# Mutating an antibody Fv against an AlpA family regulator

The target was an AlpA family transcriptional regulator from Micromonospora.

Target sequence: MNGPNAPEWRPDPLLTIDDLAAWLGKPKNTLYAWHSRGKGPRAIRVGNTLRYRRSEVERWLDEHTDAER

Starting Fv, with its heavy chain (HC) and light chain (LC) each numbered sequentially: VH: EVQLLESGGGLVQPGGSLRLSCAASGFTFSSPSASWVRQAPGKGLEWVSSIWRHSTFAYYADSVKGRFTISRDNSKNTLYLQMNSLRAEDTAVYYCARWELSRDLLIIPEMVWGQGTTVTVSS VL: QAVLTQPASLSASPGASASLTCTLRSGSSVGDDYIYWYQQKPGSPPQYLLRYSSDSDKQQGSGVPSRFSGSKDASANAGILLISGLQSEDEADYYCMIREIAMEVFGGGTKLTVL

In silico complex, binder last:
């Protein structure tokens, strides 16, 4: 599947708020409150739902933690 | 039900290295995150490191940054902790912990713990 | 940086109730988070008991008796683990935990003695 000459890249999927809640271990109501207050990872509004790019969540975590790469 | 089994602990001199492994068996549904948590003799629980399924970043307690490296091999359903430049204060039982979603489609995962592996750093 | 503070010890009689507190000391409000509770007996790993955010958003761990329950005291910025009908097997160490952004923050633990 991943051959020696496959491109090196990372998928950047759009996550649901359920995915983000599971990732962060936070209640969805807290994530909605972050969004309404202009806090937390930047969301993309798709219709009546919020989506989050993995890369944006990673960027936001890096800004709010002492992560090592 | 997920069962976690740590291995790789032992007695090592200061400055030495050990690599801990944590194999998961049973229910292998995708885990959003995995962690190492340690407990020194007679002391409380101390978070050491975490890695998340969706992230290339690893996170470390200040006490271990630069010395420990967490990694994950999803094909083997195994979590690792490479520990270098070990010190006496690293002596502890090291627990593997994984945040697991149940087959009942629970939104927030619960933390599942292994039995622990003992690391002793002593002359 | 979030810090969770628990009393080091607590004693209570069989059949009574114990109320274990977990105070969040900095920055964050306890109302914005899940408080996770773990029981640890000597020689064993911690065992998940329950998590609590609100009465409508809580979870009891599998096989955990209903006499274990969670709540919050917003005025004290604290999570509470209530154990009613204490039994001798409830003698253990109890830890609270929150997930703070990129880390898991544990309280120092409370040793519960049932006498």
């Amino acid at each position: 599947m991943n051959g020696p000459n496959a491109p090196e890249w990372r998928p950047d999927p759009l996550l649901t708020i359920d995915d983000l809640a599971a990732w962060l271990g936070k209640p969805k109501n807290t994530l909605y409150a972050w969004h309404s207050r202009g806090k937390g990872p930047r969301a993309i509004r798709v219709g009546n739902t919020l989506r989050y790019r993995r890369s944006e969540v990673e960027r936001w975590l890096d800004e709010h933690t002492d992560a090592e790469r | 039900e997920v069962q976690l089994l740590e291995s790789g602990g032992g007695l090592v001199q200061p400055g030495g290295s050990l690599r801990l492994s944590c194999a998961a068996s049973g229910f292998t549904f995708s885990s959003p995150s995995a962690s190492w948590v340690r407990q020194a003799p007679g002391k409380g629980l101390e978070w050491v490191s975490s890695i998340w399924r969706h992230s290339t970043f690893a996170y470390y307690a200040d006490s271990v940054k630069g010395r420990f490296t967490i990694s994950r091999d999803n094909s083997k359903n195994t979590l690792y902790l490479q520990m270098n430049s070990l010190r006496a204060e690293d002596t502890a039982v090291y627990y593997c912990a994984r945040w697991e979603l149940s087959r009942d489609l629970l939104i927030i995962p619960e933390m599942v713990w292994g039995q622990g592996t003992t690391v002793t750093v002593s002359s | 940086q979030a810090v969770l503070t628990q009393p080091a010890s607590l004693s209570a009689s069989p059949g009574a109730s114990a109320s274990l507190t977990c105070t969040l000391r900095s920055g964050s409000s306890v109302g914005d988070d899940y408080i996770y509770w773990y029981q640890q007996k000597p020689g064993s790993p911690p065992q998940y008991l329950l998590r609590y955010s609100s009465d409508s958003d809580k979870q009891q761990g599998s096989g955990v008796p209903s006499r274990f329950s969670g709540s919050k005291d917003a005025s004290a910025n604290a999570g509470i683990l209530l154990i009613s009908g204490l039994q001798s097997e409830d003698e253990a160490d109890y830890y609270c935990m929150i997930r703070e952004i990129a880390m898991e923050v544990f309280g120092g633990g409370t040793k519960l003695t049932v006498l």

All structures and binding effects described here were predicted by computation rather than measured.

1. The LC R99N variant's predicted grip on the target was looser than that of the starting Fv, which remained the working design. In CDR-L3, the arginine had used its backbone to hydrogen-bond with target K26. Asparagine could in principle do the same, but the variant could not be placed reliably on the target, leaving the cause unclear.

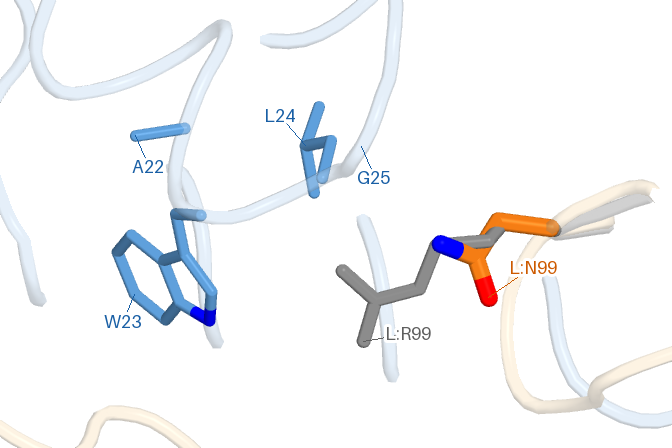
LC R99N near target A22, W23, L24 and G25, with the old side chain gray, the new one orange and target residues blue. Each close-up shows one of several predicted models, with close polar atoms joined by dashes; the text follows the consensus of the predictions, so the two can differ.

2. Carrying HC P32I + LC Y34E, the binder was expected to attach less firmly, and both mutations were dropped. The CDR-H1 proline had rested against target W23, and the CDR-L1 tyrosine against target G25, K26 and P27. Losing either ring may have cost useful packing, but the new complex was too uncertain to interpret.

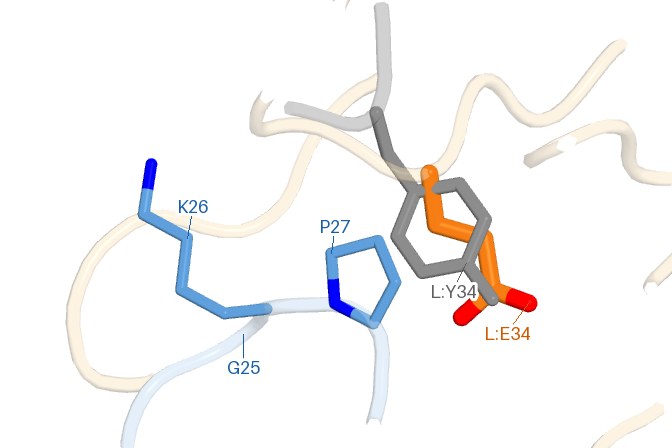
LC Y34E beside target G25, K26 and P27.

3. In predicted binding, LC D33N made the binder superior to the working design, and it was kept. This CDR-L1 position exchanged a salt bridge with target K26 for a hydrogen bond. The binder also shifted, bringing LC R99 against target G25. The neutral amide may have allowed a better overall fit while still giving the lysine a polar partner.

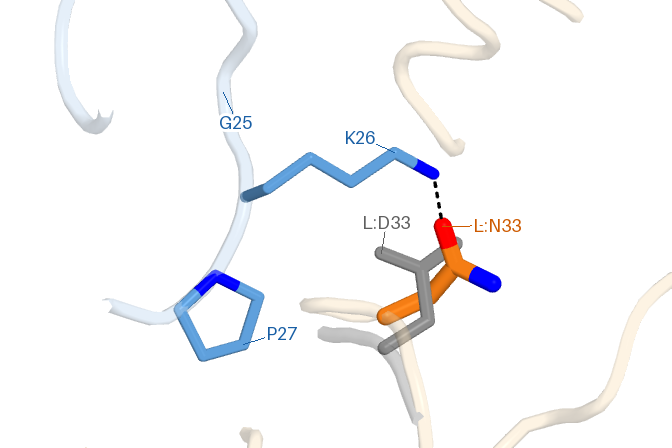
LC D33N beside target G25, K26 and P27.

4. The HC F57R + LC R99N variant's modelled grip was tighter, and both mutations were carried forward. In CDR-H2, a phenylalanine lying against target E58 and D62 became an arginine salt-bridged to D62, plausibly a better match for that acidic surface. LC N99 kept contact with target G25 and K26 but gave up W23 and L24, while LC I101 reached target H64. LC R99N had fared poorly alone, but in a different background, so the credit could not be divided.

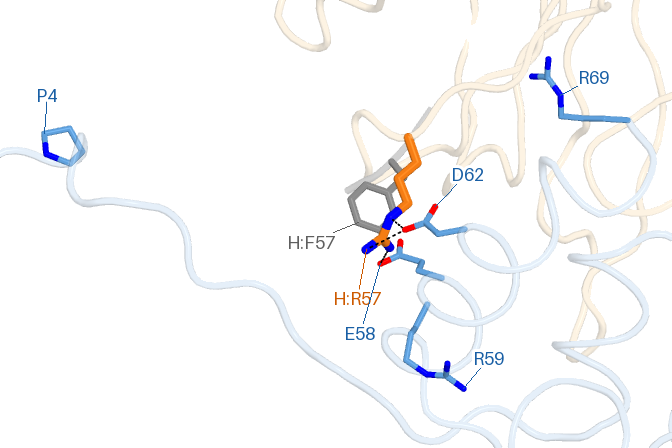
HC F57R with target residues including E58, R59 and D62.

5. With LC I101L, the binder was predicted to attach more firmly, and this became the working design. The CDR-L3 isoleucine had touched target W60 and H64; leucine extended that to L61 and T65. Next door, LC E100 gained a salt bridge with target K26. Leucine is the same size but branches farther from the backbone, which probably suited this helical surface better.

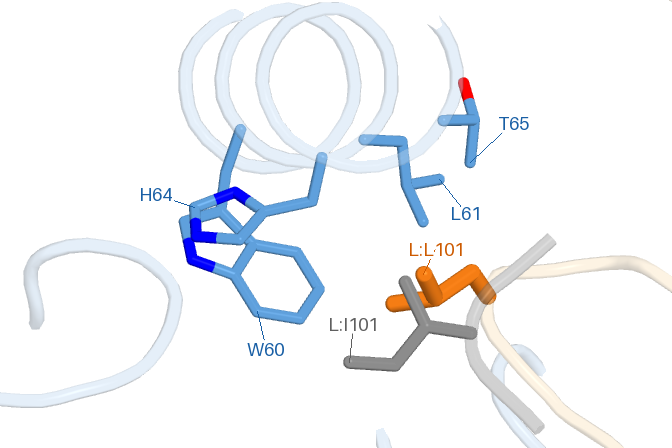
LC I101L against target W60, L61, H64 and T65.

6. HC M111L left the binder inferior to the working design in computed binding and was set aside. Neither side chain at this CDR-H3 position made lasting contact with the target, so direct contacts did not explain the loss. The binder did shift, perhaps through a change in how the loop was supported.

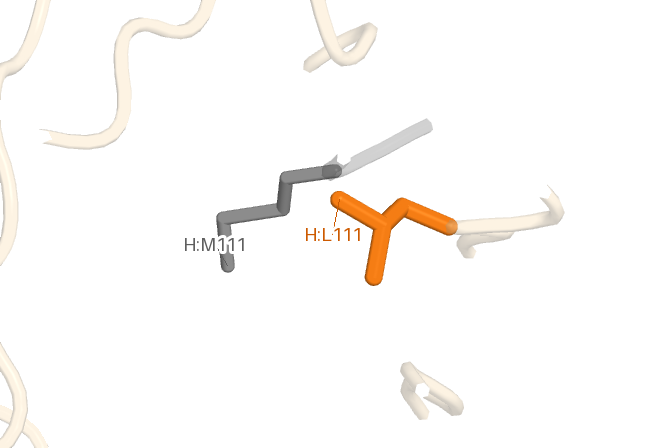
HC M111L, with no target residue close enough to be drawn.

7. The HC H54P variant's predicted grip was about as tight as before, and the working design stayed unchanged. In CDR-H2, proline kept the histidine's contacts with target L15 and W23 but lost D19. Elsewhere, HC R57 gained a hydrogen bond to the backbone of target E58, and HC Y59 gained one to target W23. The gains and the loss may have offset each other.

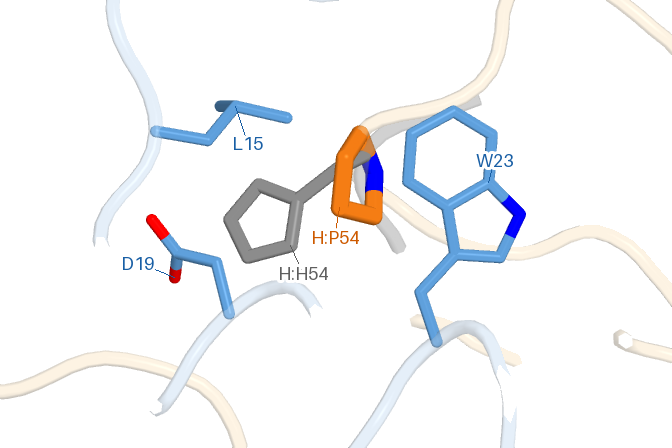
HC H54P near target L15, D19 and W23.

8. Carrying HC P109L + LC A102G, the binder was expected to attach far less firmly, and the pair was discarded. In CDR-H3, where proline had no stable target contact, leucine only grazed target D18 and A22. In CDR-L3, glycine traded alanine's packing against target L61 for faint contact with W23 and L24. Despite some new contacts elsewhere, HC S55 lost target W23, HC T56 lost a hydrogen bond to target E58, and LC D32 left target T30. Both mutations allow more backbone freedom, so either could have unsettled its loop.

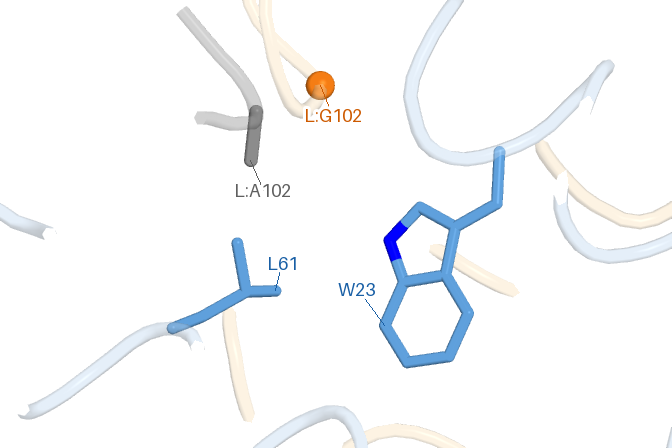
LC A102G near target W23 and L61.

9. For predicted binding, HC W52Y put the binder on par with the working design, which kept its tryptophan. Both residues at this CDR-H2 position leaned against target W23, suggesting that the smaller aromatic ring offered enough surface for that contact.

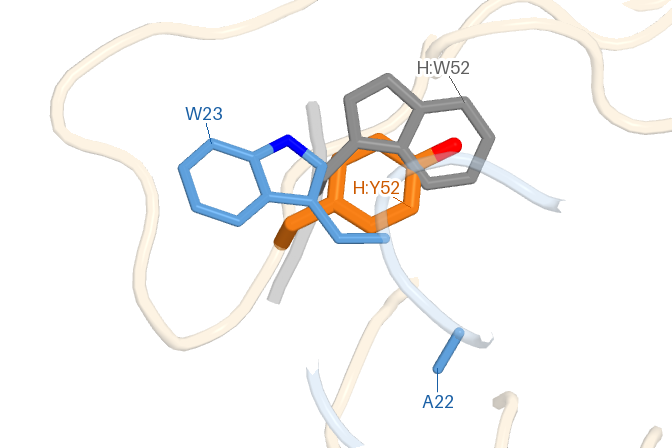
HC W52Y beside target A22 and W23.

10. The HC S55G variant's computed grip was looser, so serine stayed. This CDR-H2 residue had sat against target W23 and hydrogen-bonded to E58, whereas glycine only brushed target R54 and E58. A hydroxyl is a good partner for a carboxylate, and its removal probably contributed to the loss.

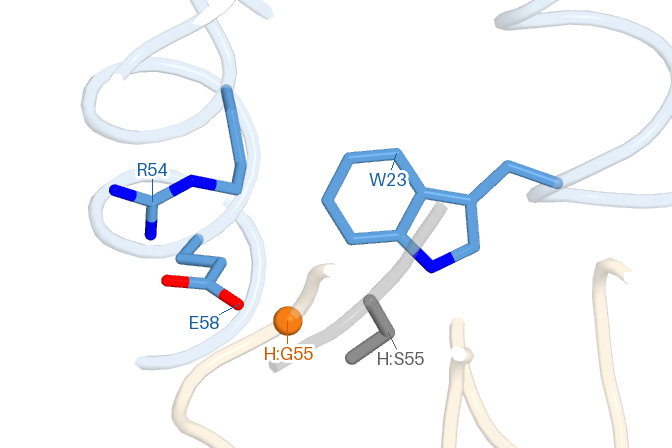
HC S55G near target W23, R54 and E58.

11. With HC R57L, the binder was predicted to hold the target less firmly, and arginine was retained. Leucine lay against target E58 but could not reproduce the salt bridge to D62. This isolated change supported the idea that a positive charge suited this part of CDR-H2 better than a hydrocarbon side chain did.

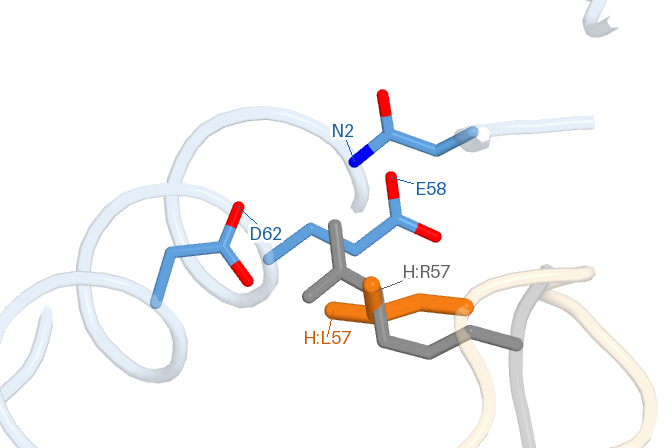
HC R57L with target N2, E58 and D62.

12. In modelled binding, HC Y59W + LC N99D fell short of the working design, and neither was kept. The CDR-H2 tryptophan preserved contact with target L61 and added A67, while the CDR-L3 aspartate met target G25 and K26 just as asparagine had. These contacts did not explain the decline, which could have come from the added bulk, the new charge or both.

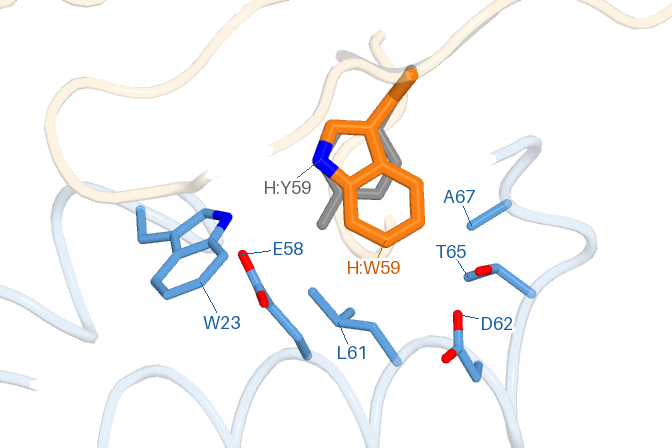
HC Y59W with target residues including W23, L61 and A67.

13. The LC L101T variant's predicted grip was looser, and leucine remained. Threonine still touched target W60 and H64 but no longer reached L61 or T65, much like the original isoleucine. Both branch close to the backbone, and threonine is also smaller and more polar, so this site appeared to favor leucine's hydrophobic reach.

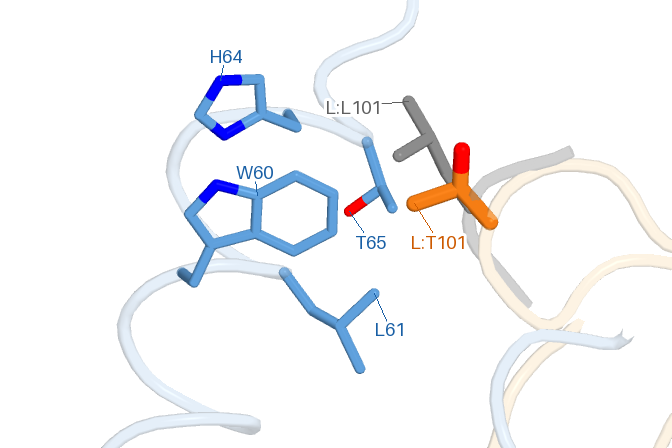
LC L101T against target W60, L61, H64 and T65.

14. Carrying LC A102N, the binder was expected to attach less firmly, and the mutation was dropped. Alanine had nestled against target L61, while asparagine only skimmed W23 and L61. A small nonpolar group seemed to fit here better than a longer amide. The glycine in design 8 was consistent with that reading, though it had not been tested alone.

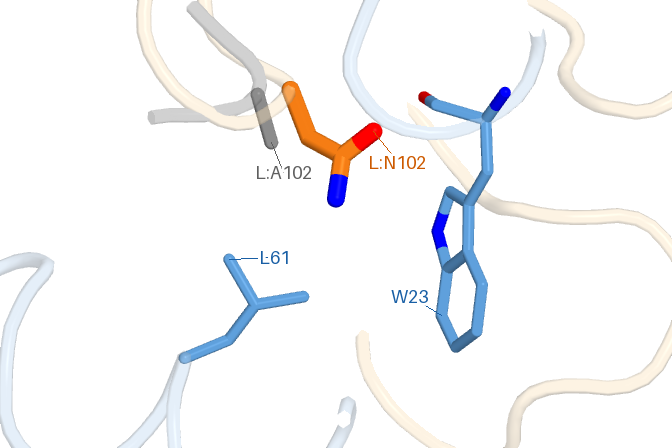
LC A102N near target W23 and L61.

15. HC S55D made the binder inferior to the working design in predicted binding and was rejected. It put a negative charge beside target E58, where serine had offered a hydrogen bond. The binder shifted, HC T56 lost its hydrogen bonding to target E58, and LC E100 lost its salt bridge to target K26. Local repulsion had probably disturbed contacts on both chains.

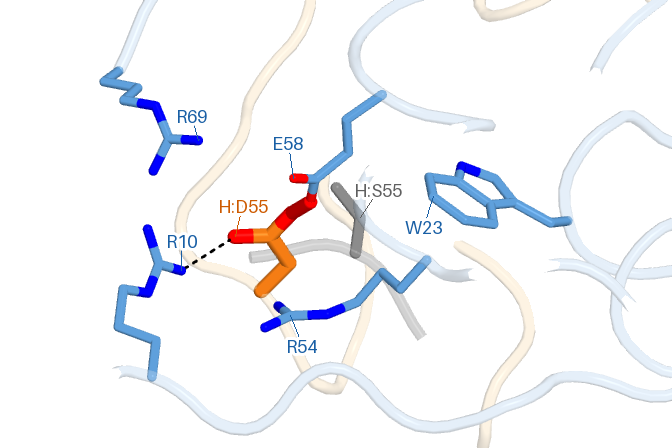
HC S55D with target residues including W23, R54 and E58.

16. The HC H54Y variant's modelled grip was essentially unchanged, and the working design kept histidine. Tyrosine stayed against target L15, gave up D19 and W23, and hydrogen-bonded through its backbone to target R54. Together with design 7, this suggested a position tolerant of quite different rings.

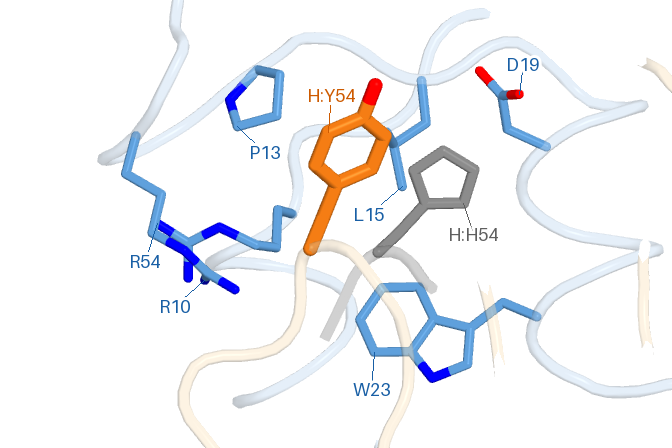
HC H54Y with target residues including L15, D19, W23 and R54.

17. With LC N33D, the binder was predicted to attach far less firmly, so asparagine stayed. This reversal of design 3 restored the salt bridge to target K26, and the binder shifted. LC Y36 gained a hydrogen bond to the backbone of target G25, but HC S55 lost target W23, HC T56 lost a hydrogen bond to target E58, and LC D32 lost target T30. An attractive charge pair apparently came at the expense of the wider fit.

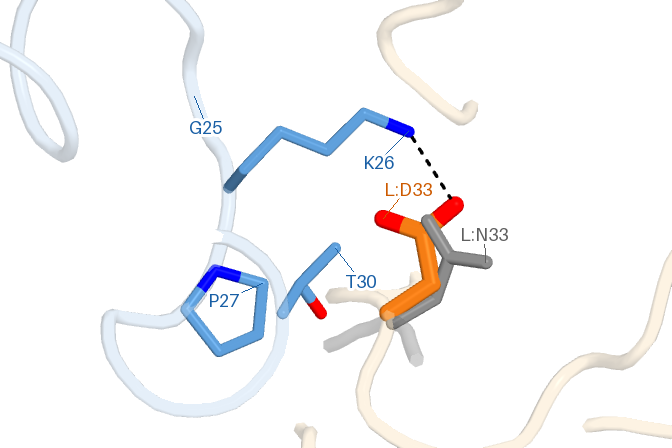
LC N33D beside target G25, K26, P27 and T30.

18. In computed binding, HC H54P + LC E100D made the binder superior to the working design, and both were adopted. Proline again kept target L15 and W23 while losing D19, and HC Y59 again gained a hydrogen bond to target W23. In CDR-L3, aspartate preserved the salt bridge to target K26 with a shorter, less flexible side chain. Since HC H54P alone had made little difference, the gain presumably came from LC E100D or from the combination.

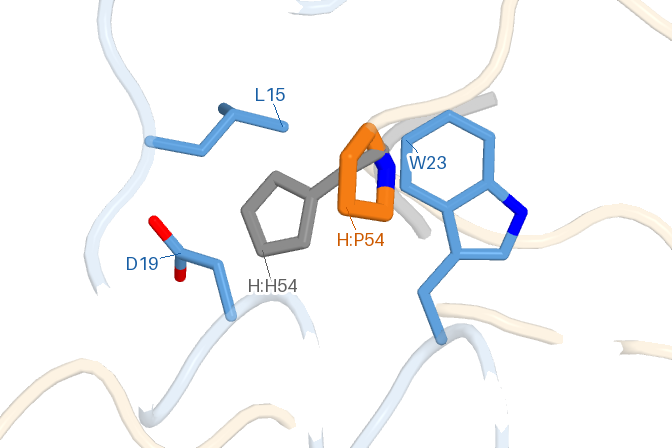
HC H54P near target L15, D19 and W23.

Design 18 was the best overall, carrying HC H54P + F57R and LC D33N + R99N + E100D + I101L. Its predicted binding was far better than that of the starting Fv, although confidence in the modelled interface was moderate.

Final sequence: VH: EVQLLESGGGLVQPGGSLRLSCAASGFTFSSPSASWVRQAPGKGLEWVSSIWRPSTRAYYADSVKGRFTISRDNSKNTLYLQMNSLRAEDTAVYYCARWELSRDLLIIPEMVWGQGTTVTVSS VL: QAVLTQPASLSASPGASASLTCTLRSGSSVGDNYIYWYQQKPGSPPQYLLRYSSDSDKQQGSGVPSRFSGSKDASANAGILLISGLQSEDEADYYCMINDLAMEVFGGGTKLTVL

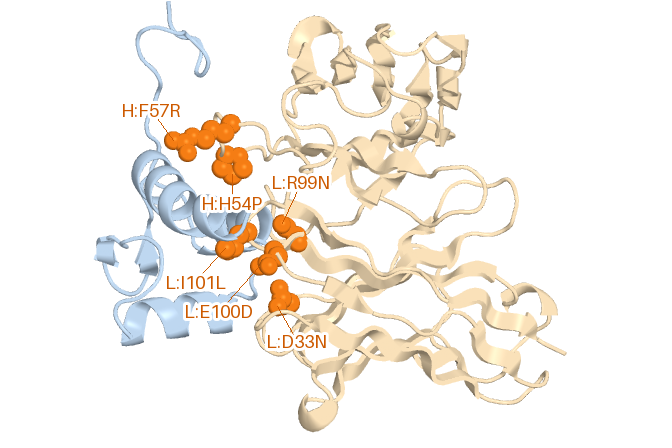
The whole final complex, with the target pale blue, the binder pale orange and side chains that differ from the start as orange spheres.

On the heavy chain, the predictions favored a CDR-H2 that complemented the target's acidic helix: a positive HC R57 for target D62, and small hydroxyl side chains at HC S55 and T56 for target E58. Around target W23 sat HC W52, P54 and Y59. Tyrosine served about as well as tryptophan at HC 52, and HC 54 accepted histidine, proline or tyrosine.

On the light chain, they favored a particular arrangement around target K26, with neutral amides at LC N33 and N99 and the negative charge at LC D100, though the support for the latter two came from paired mutations. LC Y34 and S53 covered target P27, and LC D32 met target T30. The hydrophobic surface around target W60 and L61 was best served by leucine at LC 101, with a small alanine beside it at LC 102.

The predictions argued against aspartate at LC 33, aspartate or glycine at HC 55, leucine at HC 57 or HC 111, and the polar replacements tried at LC 101 and 102. Above all, they favored side chains that suited their own partners while leaving both chains seated on the target.